The target is an RNA-binding protein from Nitrososphaerota, possibly just one of its domains, and the starting design is a nanobody (VHH). None of these binders has been made or tested, so every structure and binding effect is a prediction.

Target sequence: MKNAGSIMHIAGSGRAIIRLKAALPEGQVLYDSKGTKVARVMELIGPVSGPMASAALLTNNTKKSAGSDVFTKDGPAGGRR

Starting binder: QVQLQESGGGLVQAGGSLRLSCAASGTLYNIFEMGWYRQAPGKEREFVAAISRGGNTAYADSVKGRFTISRDNAKNTVYLQMNSLKPEDTAVYYCAVESFSRSWNTISTYWGQGTQVTVSS

Predicted starting complex, target first:
């Protein structure tokens, strides 16, 4: 798994606001360090030089985790396009 | 700073409808979410509905199918259409926005003053 960024904030709606290392497509699934699905990118926000995502949380137990790292599975560097 | 002004509250009979409006002014360029919260006497403030900059909506389960959030970007205004109102919807309704700082490093939440909604049986 490849580190894709970190959750910086949980919005009042329950959306995770994620600072990304690089832009990701809408619909991209994000995982925690254990490989559990935690979020799905709903839209990209922020400047081109500092992309962020608003993401729907996929786990009920998300009363965390501003500061948590998020990951992509089977990173595109080795995996498929 | 963001300033918020709610309107549209009032007294309505059960089964009725109200439309809340919230006009935003000030520094608006980094808002990523606008929404509505409510607080009944003796209870904690609770989430009602939100709309993202891209138009994605979210609703509390208790209002799904009855309430609709929308926005008018030209007026910097968000609306909450409340249909099929129940006495349990009685509360002060607060508009809120979440916005990034100019540097995109921090987030602040701004709150309106609140508007009373009272649903009589």
């Amino acid at each position: 798994m490849k580190n894709a960024g970190s959750i910086m904030h949980i919005a009042g709606s329950g959306r995770a606001i994620i600072r990304l290392k690089a832009a990701l497509p809408e619909g991209q699934v994000l995982y925690d360090s254990k490989g559990t699905k935690v979020a799905r990118v709903m839209e990209l926000i922020g400047p081109v030089s500092g992309p962020m995502a608003s993401a729907a949380l996929l786990t009920n137990n998300t009363k965390k985790s501003a500061g948590s790292d998020v990951f992509t599975k089977d990173g595109p560097a080795g995996g498929r396009r | 700073q963001v300033q918020l002004q709610e309107s549209g509250g009032g007294l309505v009979q059960a089964g009725g409808s109200l439309r809340l409006s919230c006009a935003a002014s000030g520094t608006l360029y980094n808002i990523f979410e606008m929404g509505w919260y409510r607080q009944a006497p003796g209870k904690e403030r609770e989430f009602v509905a939100a709309i993202s900059r891209g138009g994605n909506t979210a609703y509390a389960d208790s209002v799904k199918g009855r309430f609709t959030i929308s926005r008018d970007n030209a007026k910097n205004t968000v609306y909450l259409q409340m249909n099929s109102l129940k006495p349990e919807d009685t509360a002060v309704y607060y508009c809120a926005v979440e916005s990034f700082s100019r540097s995109w490093n921090t987030i602040s939440t701004y709150w309106g003053q609140g508007t009373q909604v009272t649903v009589s049986s």

Numbering runs sequentially along each chain, without an antibody scheme. The binder's F32, F100, W104 and I107 cover a largely nonpolar target surface that includes M8, H9, I17, I45, P47 and M52. Its E33, Y37, F47, A50 and E98 surround the target's G12–S13 loop, while CDR2 hydrogen-bonds to target R15 and E43. Each step makes substitutions in the reference, the best binder so far.

## Step 1: CDR3

I'm tempted to drop E98->W + N105->P from the panel. Would that mean missing a better predicted binder?

Result: No, drop it; predicted binding declines sharply. Binder E98 hydrogen-bonds to target H9 and the G12 backbone, while N105 only grazes the target. Tryptophan removes the carboxylate and proline restricts the loop, so either could be responsible. The variant has no reliable pose to inspect, and the starting design remains the reference.

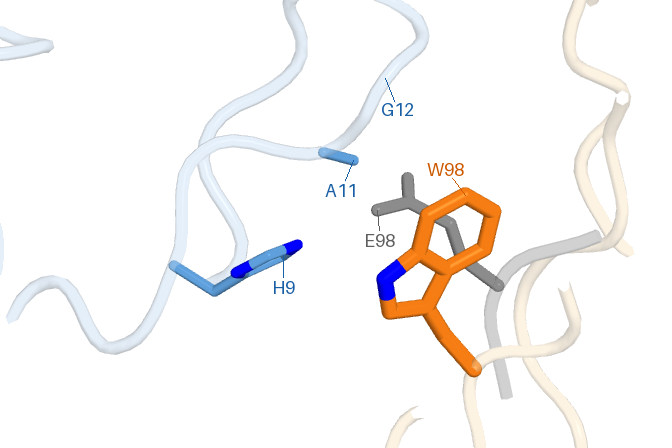
E98->W beside target H9, A11 and G12, with the old side chain gray, the new one orange and target residues blue. Throughout, dashed lines are the polar contacts of just the one model drawn; some don't hold up in repeat predictions, and the text doesn't count them.

## Step 2: CDR1 and CDR3

Is predicted binding worse or better with F32->L + I107->Y?

Result: Much worse. Binder F32 and I107 both rest against target H9, and F32 also meets I17. Shrinking one while enlarging the other may spoil their shared fit, though the modelled complex is too uncertain to tell. Neither is kept.

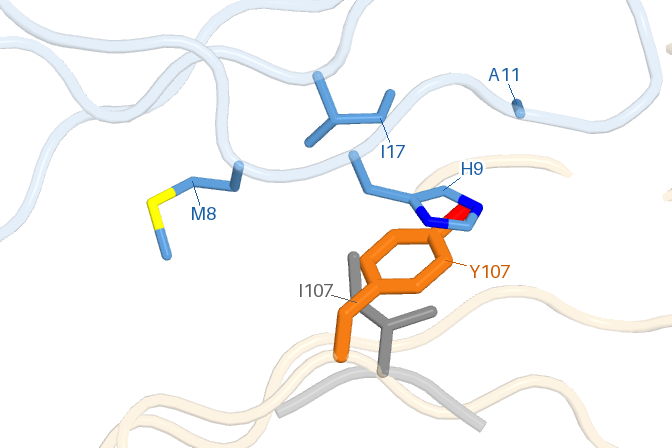
I107->Y near target M8, H9, A11 and I17.

## Step 3: CDR2

Gain, loss or no change from T57->E?

Result: Essentially no change in predicted binding. Binder position 57 bonds to target R15 through its backbone, which glutamate does equally well. Binder E33 loses its bond to the target's G12 backbone at no evident cost. The reference stands.

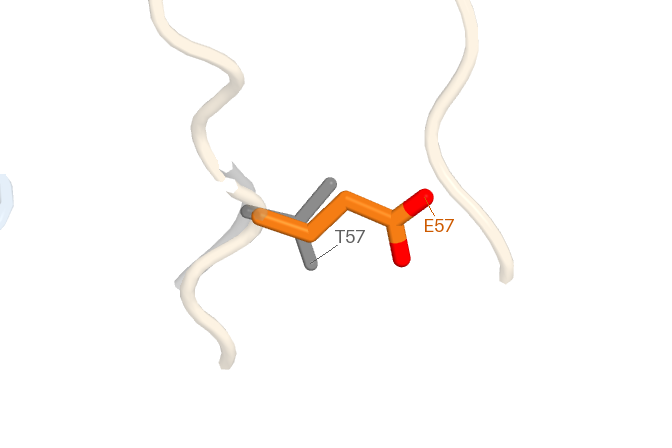
T57->E, with no target residue close enough to draw.

## Step 4: CDR2

Is the G54->L variant predicted to bind less well than the reference?

Result: No, comparable binding is predicted. The binder's glycine makes a backbone hydrogen bond to target E43, whereas leucine packs against that residue. The exchange appears roughly even and is not adopted here.

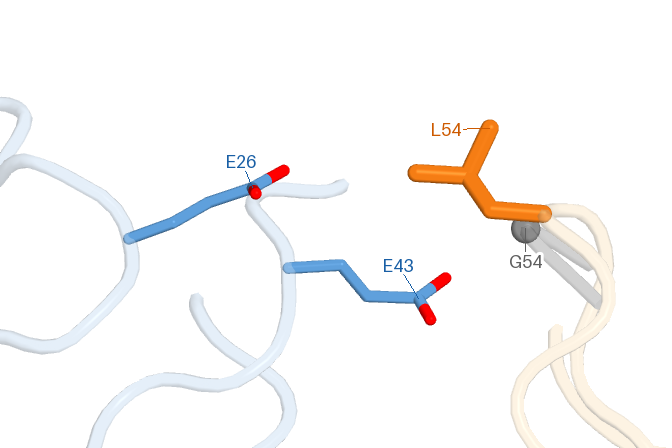
G54->L near target E26 and E43.

## Step 5: CDR3

Does W104->Y + T109->Y reduce the binder's predicted affinity?

Result: Yes, greatly. Binder W104 spreads over target G46, P47 and M52, with its backbone bonded to R19; T109 has no lasting contact. Tyrosine's smaller ring may cover that patch poorly, but no dependable pose emerges and the substitutions are not separated. Both are discarded.

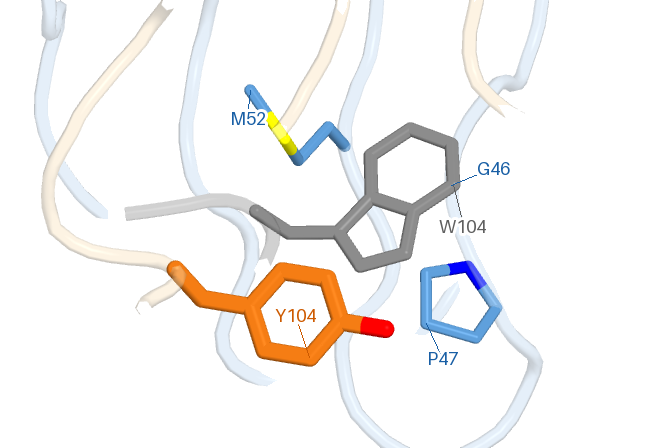
W104->Y beside target G46, P47 and M52.

## Step 6: CDR2 and CDR3

Judge the G54->L + N105->D variant: does predicted binding drop?

Result: No, it climbs. Binder L54 again trades a backbone bond for packing on target E43, and D105 gives up asparagine's faint contact with target M8 and R19. Since leucine alone was neutral, the gain seems to need aspartate, alone or in combination, though the contacts do not explain why. Both enter the reference.

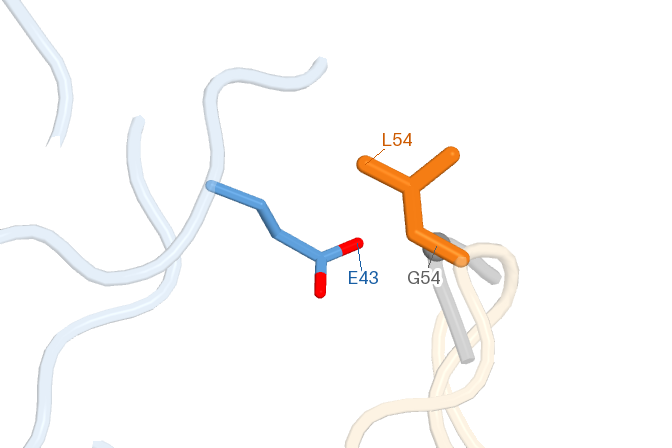
G54->L against target E43.

## Step 7: CDR1 and CDR2

Would dropping E33->N + A50->T from the panel mean missing a better predicted binder?

Result: No; predicted binding falls steeply. Binder E33 hydrogen-bonds to target G12 and S13, and A50 sits against S13. A different polar group beside a bulkier, branched threonine may fit this loop badly, but the variant cannot be placed with confidence. The reference stays.

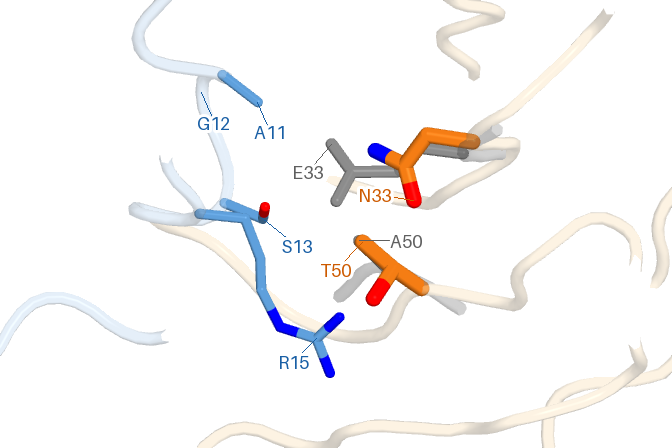
E33->N + A50->T around target A11, G12, S13 and R15.

## Step 8: CDR3

Is binding expected to be worse or better with F100->Q + I107->Y?

Result: Far worse. Binder F100 packs against target M8, I17 and M52, but glutamine retains only M52. Binder Y107 still touches target H9, while W104 loses target G46 and M52. A polar amide probably suits this greasy patch poorly, although I107->Y has now appeared in two large losses and may share the blame. Neither is retained.

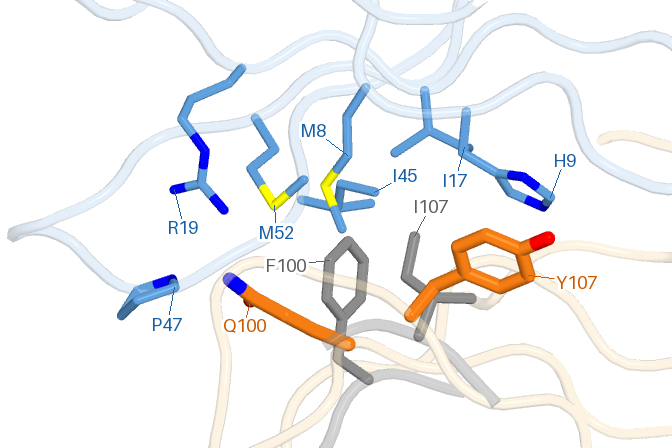
F100->Q + I107->Y among target M8, H9, I17 and M52.

## Step 9: CDR2 and CDR3

Gain, loss or no change from A50->T + S52->M + I107->N?

Result: A large predicted loss. Binder T50 still meets target S13, and binder M52 replaces serine's hydrogen bond to target E43 with packing on R15, E43 and S54. Binder N107 hardly reaches target H9, which F32 also loses. Uncovering H9 is a plausible cost, but no substitution is isolated. All are set aside.

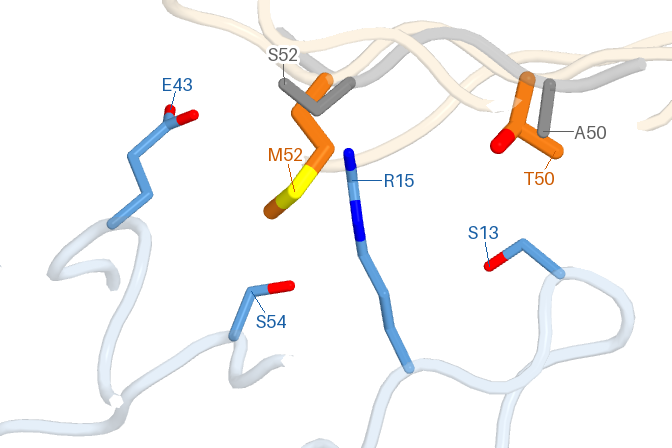
S52->M + A50->T near target S13, R15, E43 and S54.

## Step 10: CDR1 and CDR3

Is weaker binding expected from E33->D + F100->Y?

Result: Yes, much weaker binding is predicted. The shorter binder D33 loses glutamate's bonds to the target's G12–S13 loop. Binder Y100 keeps the ring's packing and adds a hydrogen bond to target H9, but E98 loses its own bond to H9 and F32 its packing there. The hydroxyl may displace existing partners, though aspartate could also contribute. The reference is unchanged.

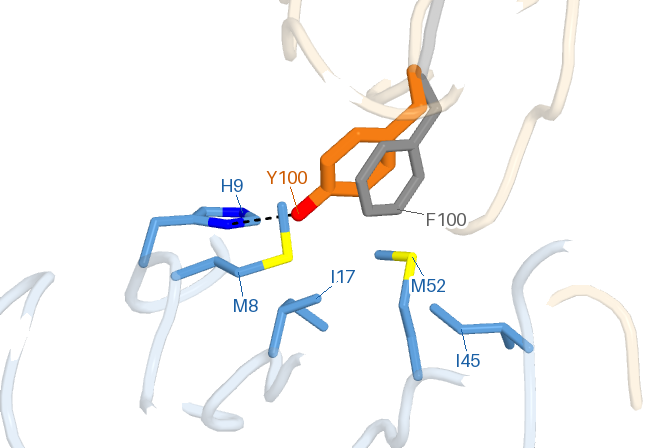
F100->Y beside target M8, H9, I17 and M52.

## Step 11: CDR2

Does S52->F reduce the binder's computed affinity?

Result: No, it raises it. Binder position 52 gives up its hydrogen bond to target E43 and packs on R15, whose flat, charged side chain suits an aromatic ring. Binder R53 now bonds to target E43 through its backbone and packs on I45. At the target's G12–S13 loop, binder E33 and E98 lose backbone bonds while Y37 gains one. The benefit probably comes from the ring and this resettling together. F52 joins the reference.

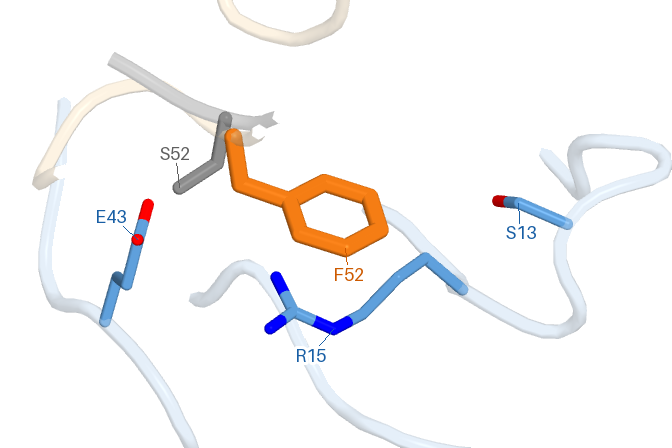
S52->F near target S13, R15 and E43.

## Step 12: All three loops

Judge F32->Y + L54->W + I107->T: does modelled binding drop?

Result: Yes, it drops. Binder Y32 keeps target I17 but exchanges H9 for I45, and the smaller T107 loses M8 and only brushes H9. Binder W54 holds target E43 and adds a bond to the L44 backbone. Thinner packing around H9 may outweigh that addition. None is carried forward.

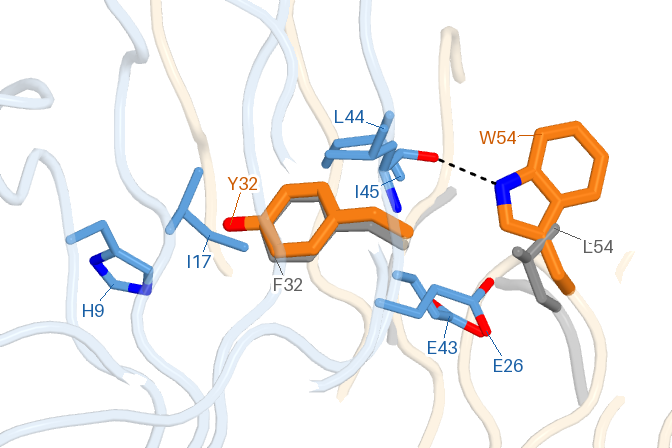
F32->Y + L54->W near target H9, I17, E43, L44 and I45.

## Step 13: CDR2

I'm tempted to skip T57->E on this reference. Would that mean missing a better predicted binder?

Result: No, it is predicted to bind about the same. Neither threonine nor glutamate at binder position 57 now holds a steady target contact, so the charge seems to have little to act on. T57 stays.

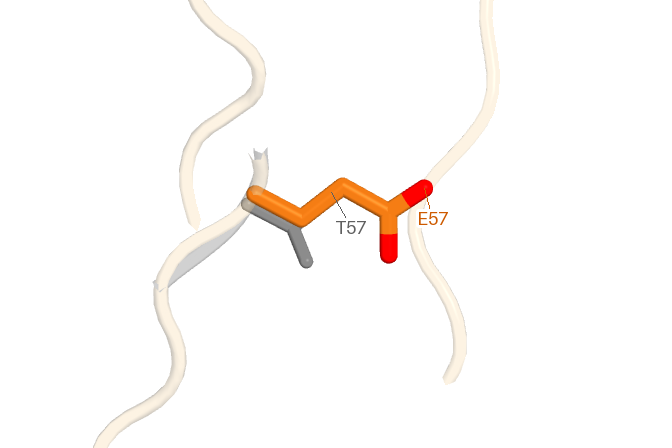
T57->E, with no target residue within drawing range.

## Step 14: CDR1 and CDR2

Is predicted binding worse or better with N30->I + N56->S + A58->E?

Result: Better. Binder E58 packs on target R15 and forms a salt bridge with it, where alanine had no contact. Binder N56 bonded only to target E43, whereas the smaller serine bonds to both R15 and E43. Binder G55 gains a backbone bond to E43, and L54 and F100 reach target I45. Binder position 30 stays off the target. Complementary charge and a closer CDR2 fit are likely explanations, though individual credit is unknown. All three enter the reference.

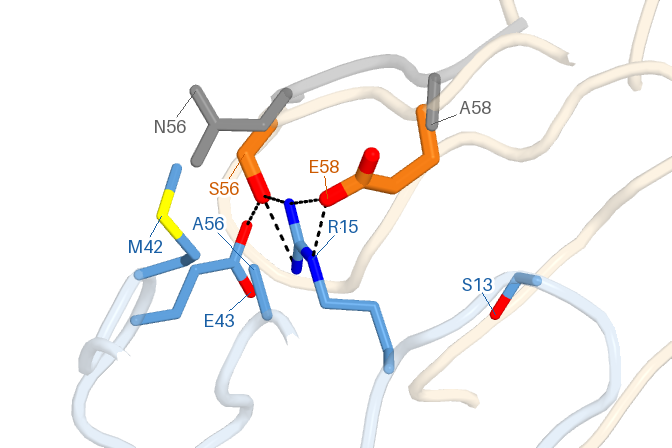
N56->S + A58->E near target S13, R15, M42 and E43.

## Step 15: CDR2

Gain, loss or no change from L54->R + G55->D + S56->Y?

Result: A predicted loss. In the reference, all three binder residues bond to target E43 through their backbones. Now binder R54 pairs with target E26, D55 makes no steady contact, and Y56 rests on target M42. Binder R53 swaps its backbone bond for a salt bridge with E43. The new charge pairs apparently cannot replace the close backbone fit, and the reference stands.

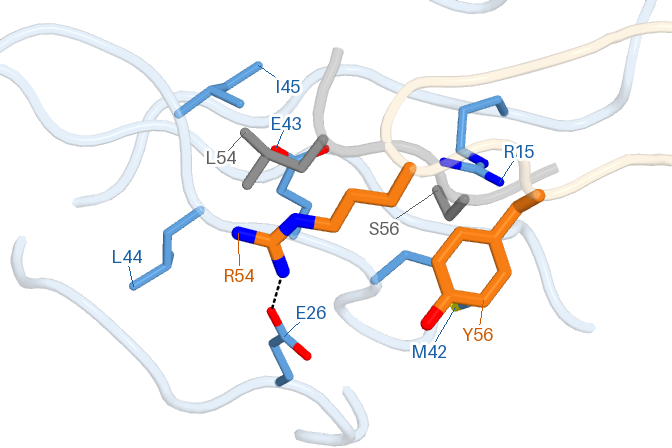
S56->Y + L54->R near target R15, E26, M42 and E43.

## Step 16: CDR2 and CDR3

Is the F52->W + T109->Q variant expected to bind less well?

Result: Yes, far weaker binding is expected. Binder W52 reaches beyond target R15 to A11, I17 and S54, but binder F47 loses target G12, and R53 and L54 lose target I45. The larger ring may wedge its neighbours away. Binder position 109 is off the interface before and after, though an indirect effect is possible. Neither is kept.

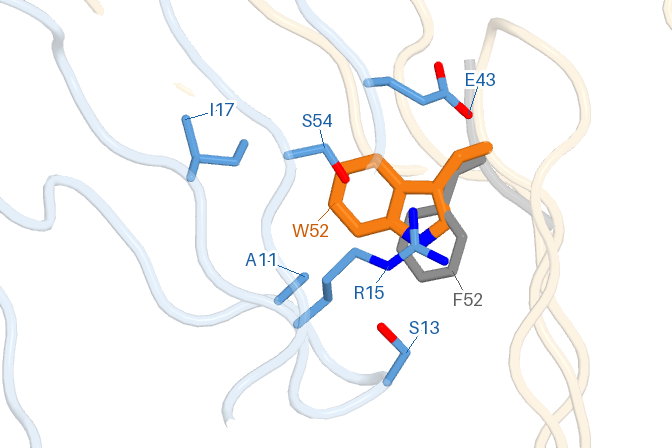
F52->W among target A11, R15, I17 and S54.

## Step 17: CDR1 and CDR2

Does E33->S + T57->E reduce the binder's predicted affinity?

Result: No, it leaves it about as is. Binder S33 loses glutamate's hydrogen bond to target S13, and position 57 only skims target R15 either way. Binder F32 shifts from target H9 toward I45 and S54. The E33 bond thus seems dispensable here, so the losses in steps 7 and 10 do not show that glutamate is required. The reference stays.

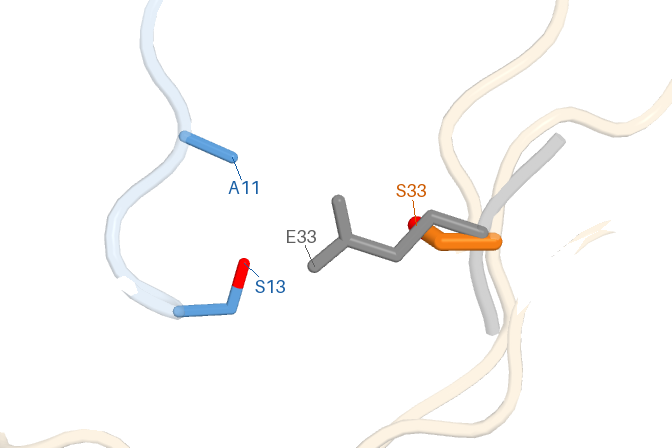
E33->S near target A11 and S13.

## Step 18: CDR2

Judge the L54->I variant: does predicted binding drop?

Result: Yes, it drops. Isoleucine still packs on target E43 but loses I45, and the backbone bonds from binder positions 53 through 56 to E43 disappear. A new salt bridge from binder R53 to E43 does not compensate. Branching next to the backbone probably disturbs this turn, so leucine stays.

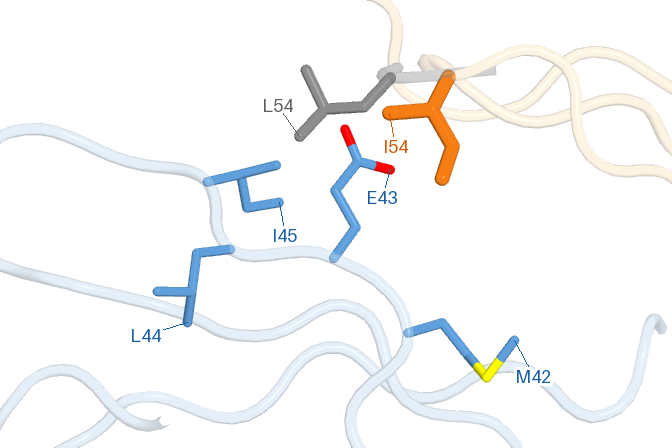
L54->I beside target M42, E43, L44 and I45.

## The final design

The overall best is the step 14 design, predicted to bind far better than the start, with a confidently modelled interface. It carries N30->I + S52->F + G54->L + N56->S + A58->E + N105->D.

Final binder: QVQLQESGGGLVQAGGSLRLSCAASGTLYIIFEMGWYRQAPGKEREFVAAIFRLGSTEYADSVKGRFTISRDNAKNTVYLQMNSLKPEDTAVYYCAVESFSRSWDTISTYWGQGTQVTVSS

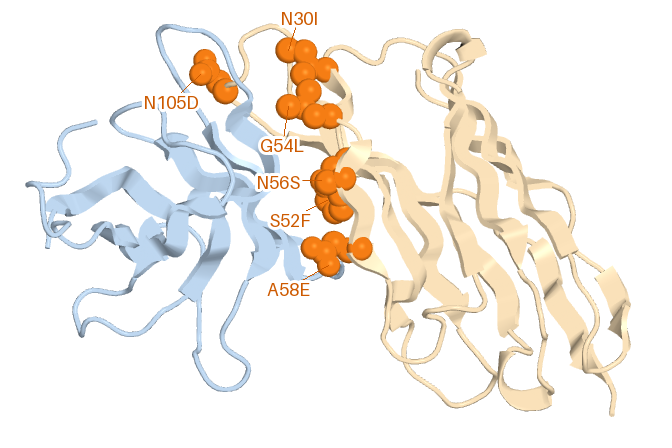
The whole final complex, with the target pale blue, the binder pale orange and side chains that differ from the start as orange spheres.

## What the target wants

Over target M8, H9, I17, I45, P47 and M52, the predictions favor keeping the binder's hydrophobic F32, F100, W104 and I107, with E98 bonding to H9. Every variant altering these fares worse, though always with several substitutions at once. Binder Y37 and F47 cover the target's G12–S13 loop, where keeping A50 small looks prudent.

At target R15, the predictions favor phenylalanine at binder position 52 and, as part of a combination, glutamate at 58. At target E43, they favor a close turn bonding through its backbone, with binder L54, G55 and a small polar S56. D105 accompanies a gain for unclear reasons, while position 57 accepts threonine or glutamate.

The predictions argue against isoleucine at 54 and, less directly, against tryptophan at 52, polar replacements at 100 and 107, and trading the turn's backbone bonds for salt bridges.